The target was an FCP1 homology domain-containing protein from Candidatus Campbellbacteria, possibly a single domain of it. Its site combined a helical face, bearing aromatic, polar and charged side chains, with neighbouring acidic loops.

Target sequence: MNTKLLLSIREQIEKSKVKRNKYVIAFDLDETLWDFVPMDSDEEPKPIWDNIAVVNELFKDDSLAIVLYTSRRVEDFFETTSLLEKYGVKYHSLQFGKMKFDVLVDDKSVNPTA

Starting antibody Fv, with each chain numbered sequentially: VH: EVQLVQSGAEVKKPGESLRISCKGSGYNVTSHYITWVRQMPGKGLEWMGRIYLDDSYINYSPSFQGHVTISADKSISTAYLQWSSLKASDTAMYYCARLRLKRPPAFDYWGQGTLVTVSS VL: DIQMTQSPSSLSASVGDRVTITCRASQSLLLGPNWYQQKPGKAPKLLIYAASNLQSGVPSRFSGSGSGTDFTLTISSLQPEDFATYYCQQHYSPTDITFGQGTKVEIK

The predicted pose of the binder on its target:
Amino acid sequence: MNTKLLLSIREQIEKSKVKRNKYVIAFDLDETLWDFVPMDSDEEPKPIWDNIAVVNELFKDDSLAIVLYTSRRVEDFFETTSLLEKYGVKYHSLQFGKMKFDVLVDDKSVNPTA
Amino acid sequence: EVQLVQSGAEVKKPGESLRISCKGSGYNVTSHYITWVRQMPGKGLEWMGRIYLDDSYINYSPSFQGHVTISADKSISTAYLQWSSLKASDTAMYYCARLRLKRPPAFDYWGQGTLVTVSS
Amino acid sequence: DIQMTQSPSSLSASVGDRVTITCRASQSLLLGPNWYQQKPGKAPKLLIYAASNLQSGVPSRFSGSGSGTDFTLTISSLQPEDFATYYCQQHYSPTDITFGQGTKVEIK
Repeated sequence: MNTKLLLSIREQIEKSKVKRNKYVIAFDLDETLWDFVPMDSDEEPKPIWDNIAVVNELFKDDSLAIVLYTSRRVEDFFETTSLLEKYGVKYHSLQFGKMKFDVLVDDKSVNPTA
Repeated sequence: EVQLVQSGAEVKKPGESLRISCKGSGYNVTSHYITWVRQMPGKGLEWMGRIYLDDSYINYSPSFQGHVTISADKSISTAYLQWSSLKASDTAMYYCARLRLKRPPAFDYWGQGTLVTVSS
Repeated sequence: DIQMTQSPSSLSASVGDRVTITCRASQSLLLGPNWYQQKPGKAPKLLIYAASNLQSGVPSRFSGSGSGTDFTLTISSLQPEDFATYYCQQHYSPTDITFGQGTKVEIK
């Protein structure tokens, strides 16, 4: 399990300026839960088990809502849901249409690769 | 060229076991699902299940779960469909097809079919 | 399971006719269905994927349309080689993949 990522997420929640009964955690898919595979490759993305374990651990907490938020296109939903089922990822919702960017500057972001 | 080649026709009796095969070539077979489809005489197409050849991950149709076994041998790029005890109602044409999972999903290449006849 | 209901179950038409086959899903589909052609004694062949996209090598007289629950395969000018059975097919989930019951097209 990527314990550094888990602790970073929990610290971010505790520092929230707005107290809620339910906090939303948004996870990316590519490079976060599985590796990147180019569109023209036939290879299946390989799972990042240590990060999937973090998602599944957070899913046990009823005060958290796990949202998967991806720049994948809606046309990829069948492959995407196939991978999520295969790798046993637990989540509350899957949302497409995340904007693609090179760098995100945001106060609520956590880097999963440390 | 992408090809799926199936094993030959089978004539069997009720209660016998059977394994039929589907061998892929002309593409990276281990990085694709192979799907099995049944067509009963004079009837339509029925999805049975699929297997990812690299790791043998399987999804079954609920209608076929527990009735057939799907397996693979990735070293020879081959998927299998098998019955432990055939019934007369298993008489059908069986197709394999490659699932193009990358958008949009479709069965883009099909084997020639394997006719299975189960009669006493 | 999502049911795919095709109509008609069979039809007869003349060469040059416009032929329309419909497929209705029991639930709204995020991606539209694929369409396959099966000639007697042959494996199915992919014609249309995701409701409206023409597969490479398929004649342009074939087209697909629709959204939500109602989808259509159209053959704009029926040819003698189009005698076949046509199937729609949906991908709702990794275990919920179903075909319509088929539409047999006979040419007069």

All structures and binding effects here were model predictions, and experiments might show otherwise. Each step was compared with the reference, the best design up to that point.

The first step combined heavy Y57G and K102R. Tyr57 had rested against target Lys86, while Lys102 had formed a salt bridge with target Glu79 and a hydrogen bond to the Ser41 backbone. With both replacements in place, the binder was predicted to underperform the reference. Gly57 made no lasting contact. Arg102 kept the salt bridge and bonded to the target backbone at Val37 and Glu43, but approached the like charge of Arg72. Either change could have been responsible.

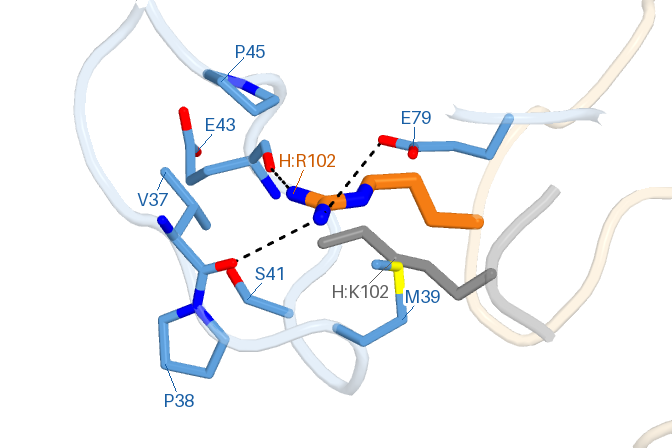
Heavy K102R with target Val37, Ser41, Glu43 and Glu79; in close-ups the old side chain is gray, the new one orange and target residues blue. These views use one predicted model apiece and draw its polar contacts as dashes; the text follows the consensus of the predictions, so the two can differ.

Light S93P replaced a CDR-L3 serine that had grazed target Phe78. The modelled interaction was weakened. Proline lay against target Phe77, Phe78 and Thr81, but light Leu31 lost Phe77 and light Pro94 lost Ser82, suggesting that the stiffer loop displaced existing contacts.

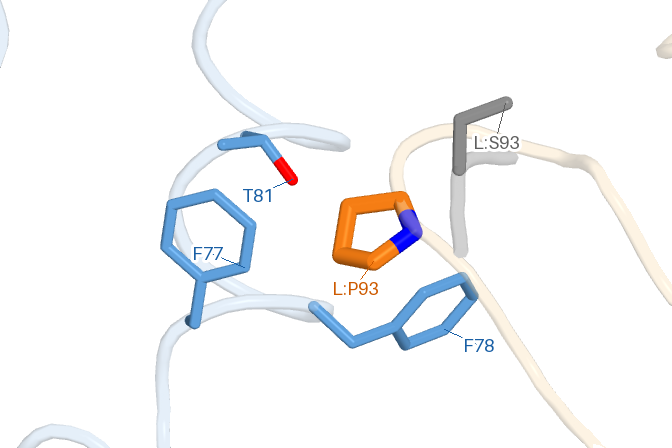
Light S93P with target Phe77, Phe78 and Thr81.

Heavy D55E lengthened a CDR-H2 aspartate that had paired with target Lys86 while lying near the like charge of Glu44. Predicted recognition was far poorer than in the reference, and the binder could not be placed reliably. Since the charge was unchanged, the reach of the side chain probably mattered.

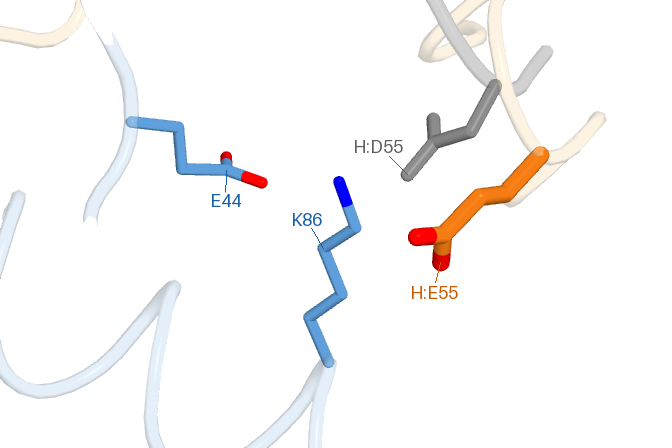
Heavy D55E with target Glu44 and Lys86.

Light I97Y altered a CDR-L3 isoleucine at the edge of target Phe78. The computed result was probably a much worse binder. No dependable arrangement emerged, leaving crowding by the larger ring as a conjecture.

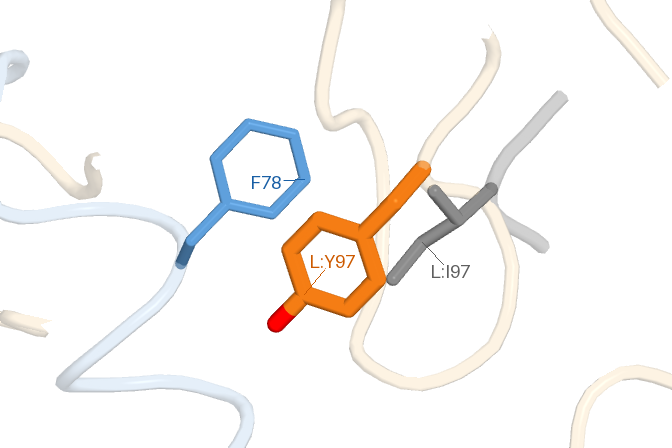
Light I97Y with target Phe78.

Heavy Y57R put arginine in place of the ring lying against target Lys86. The predicted interface was plausibly far less stable, and its geometry was unresolved. Losing the aromatic surface and bringing a positive charge near the lysine may both have contributed.

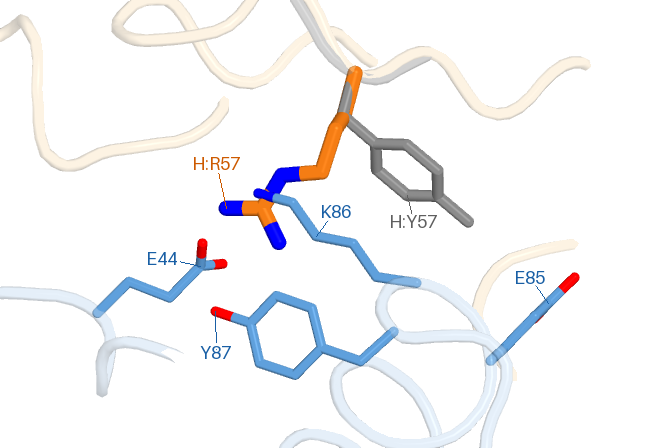
Heavy Y57R, laid onto the earlier design's pose, with target Glu44, Glu85, Lys86 and Tyr87.

Light H91L exchanged a CDR-L3 histidine that had packed against target Phe78. With leucine in place, the binder was predicted to outperform the reference, and it became the new one. Leucine kept the contact, probably offering the phenyl ring a better nonpolar partner. Light Pro94 also reached target Glu85, and heavy Arg103 drew away from Glu75 and the like-charged Arg73.

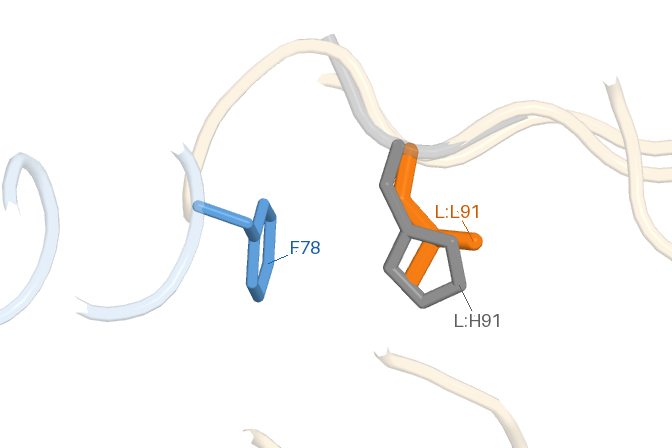
Light H91L with target Phe78.

Heavy R50L removed an arginine that had hydrogen-bonded to target Ser82. In this variant the computed interaction was weakened. Leucine, shorter and without a side-chain donor, found no stable partner, so the lost bond was the likely cost.

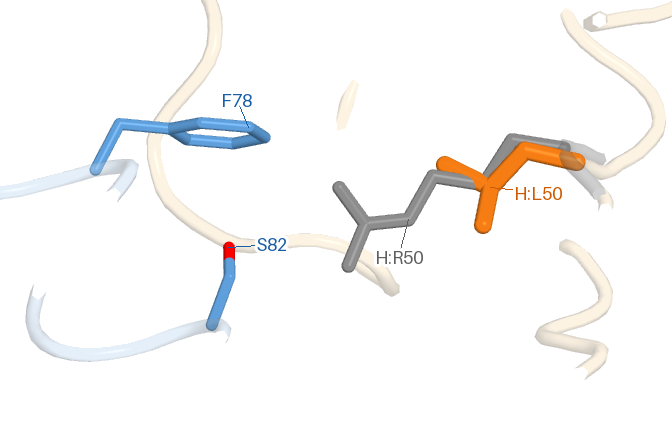
Heavy R50L with target Phe78 and Ser82.

Heavy D55M made the salt-bridge partner of target Lys86 neutral. Modelled recognition was much poorer than in the reference. Methionine nestled against target Trp49, Lys86 and Tyr87, but this apparently could not replace the ion pair. Together with D55E, it suggested a need for both negative charge and short length.

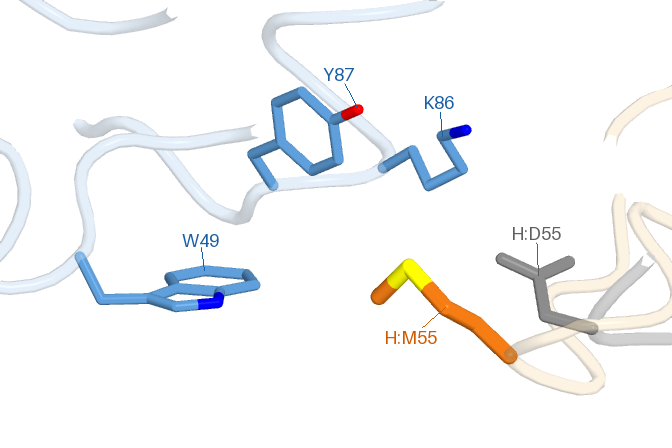
Heavy D55M with target Trp49, Lys86 and Tyr87.

Light T95Y enlarged a CDR-L3 threonine that had no persistent contact with the target. The prediction indicated a probably better binder, which was carried forward. Tyrosine both packed against target Glu85 and hydrogen-bonded to it. Its length and hydroxyl evidently let an idle position join the interface.

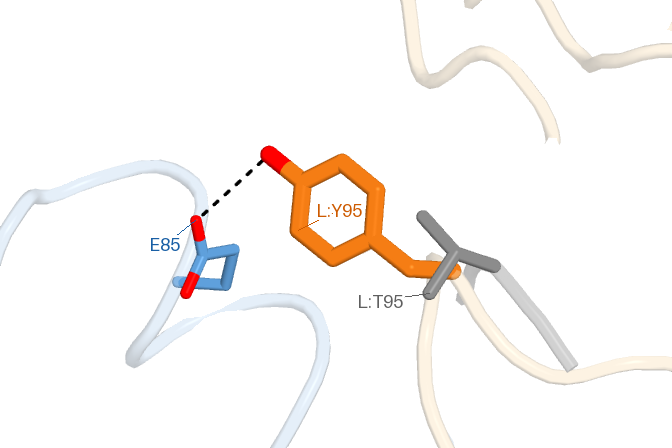
Light T95Y with target Glu85.

Light P94D replaced the adjacent proline, which had lain against target Ser82 and Glu85. The modelled interface was plausibly less stable. Aspartate hydrogen-bonded to Ser82 but gave up Glu85, and heavy Leu99 and light Ile97 lost their packing on Phe78. A looser loop, or an acid placed near Glu85, may have outweighed the new bond.

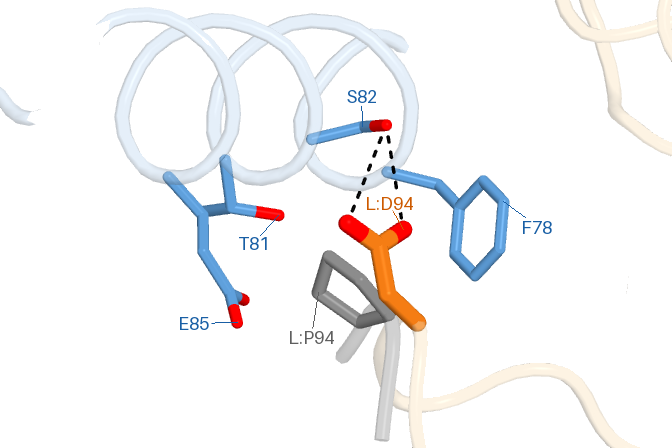
Light P94D with target Phe78, Thr81, Ser82 and Glu85.

Heavy Y57I substituted a branched aliphatic side chain for the tyrosine against target Lys86. The binder was predicted to underperform the reference by a wide margin. Isoleucine still touched the lysine, so contact alone did not explain the result. An aromatic face, which can interact with both the chain and the charge of lysine, may have been what was missing.

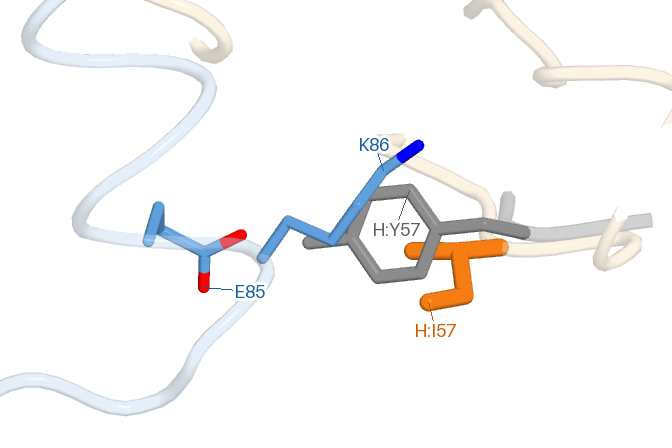
Heavy Y57I with target Glu85 and Lys86.

Light L91S shrank the leucine packed against target Phe78. The predicted interaction was greatly weakened. Serine still reached the ring, but heavy Leu99 lost Phe78 and light Leu31 lost Phe77. As with the original histidine, a polar side chain seemed less suited to this hydrophobic cluster than leucine.

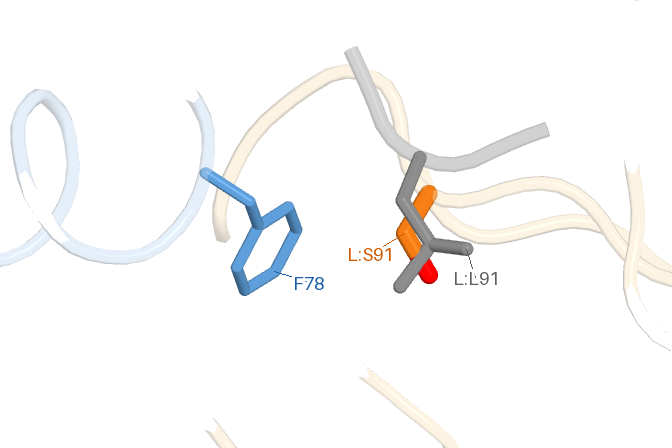
Light L91S with target Phe78.

Heavy Y52S removed a CDR-H2 ring that had rested on target Glu44. Computed recognition was poorer than in the reference. Serine merely brushed target Lys86 and was presumably too small to cover the glutamate.

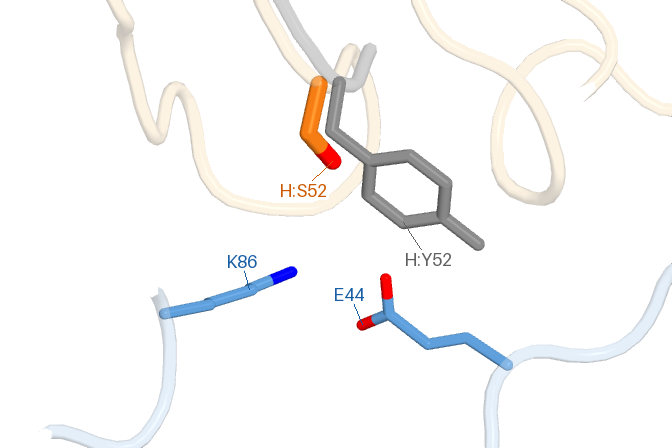
Heavy Y52S with target Glu44 and Lys86.

Heavy R103N changed a CDR-H3 arginine that had begun in a salt bridge with target Asp76 but now only skimmed Met39, Asp40 and Asp76. The change was predicted to be probably neutral, and the reference was kept. Asparagine made similarly faint contact with target Met39 and Arg73, implying that neither side chain contributed much.

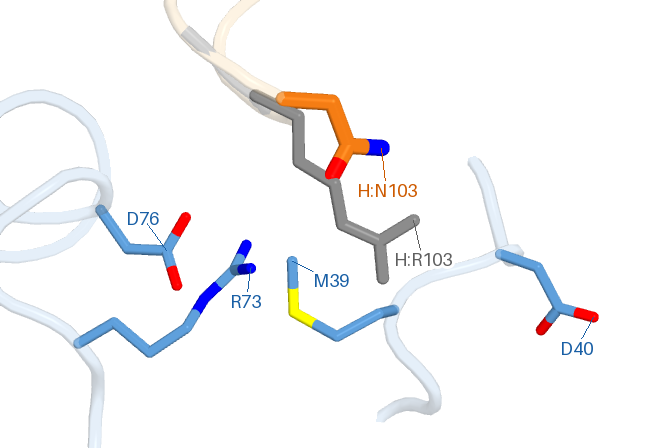
Heavy R103N with target Met39, Asp40, Arg73 and Asp76.

Heavy R103G was then combined with light L30I, removing that loosely engaged arginine and altering a CDR-L1 leucine packed on target Phe77. The predicted interface was plausibly more stable, and both replacements were retained. The Gly103 backbone hydrogen-bonded to target Asp76, heavy Pro104 met Glu75, and heavy Lys102 shifted its hydrogen bond from the Ser41 backbone to that of Glu43. Ile30 stayed on Phe77. Glycine may have let the loop settle closer, but the two effects could not be separated.

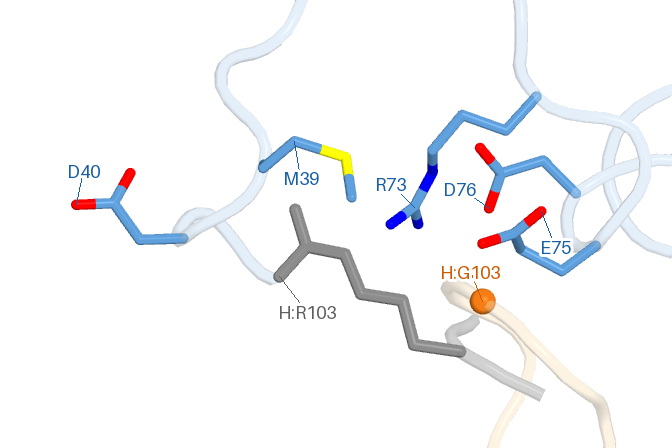
Heavy R103G with target Met39, Asp40, Arg73, Glu75 and Asp76.

The best design thus carried heavy R103G and light L30I, H91L and T95Y. It was predicted to bind far better than the starting antibody, with a confidently modelled interface.

Final sequence: VH: EVQLVQSGAEVKKPGESLRISCKGSGYNVTSHYITWVRQMPGKGLEWMGRIYLDDSYINYSPSFQGHVTISADKSISTAYLQWSSLKASDTAMYYCARLRLKGPPAFDYWGQGTLVTVSS VL: DIQMTQSPSSLSASVGDRVTITCRASQSLILGPNWYQQKPGKAPKLLIYAASNLQSGVPSRFSGSGSGTDFTLTISSLQPEDFATYYCQQLYSPYDITFGQGTKVEIK

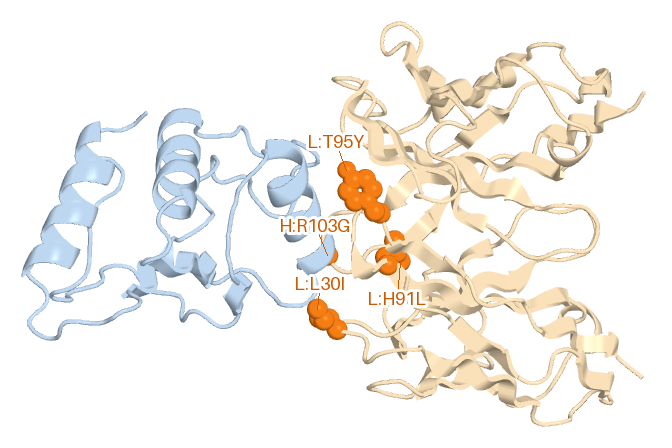
The final complex, with the target pale blue, the binder pale orange and side chains that differ from the start as orange spheres.

The predictions favored nonpolar cover for target Phe77 and Phe78, especially leucine at light 91, supported by light Ile30 and Ile97 and heavy Leu101 and Pro105. Along the same helix they favored matched polar partners: heavy Arg50 for Ser82, light Tyr95 beside Pro94 for Glu85, and the short acid of heavy Asp55 with the ring of Tyr57 for Lys86. Heavy Lys102 maintained the pairing with target Glu79, and heavy Tyr52 covered Glu44. Heavy 103 appeared to need no long side chain, with glycine offering its backbone to target Asp76.

They disfavored lengthening or neutralizing heavy Asp55, giving up the rings at heavy 52 and 57, and removing the donor at heavy 50. On the light chain, the choices to avoid were a small polar residue at 91, proline at 93, an acid at 94 and a bulky ring at 97.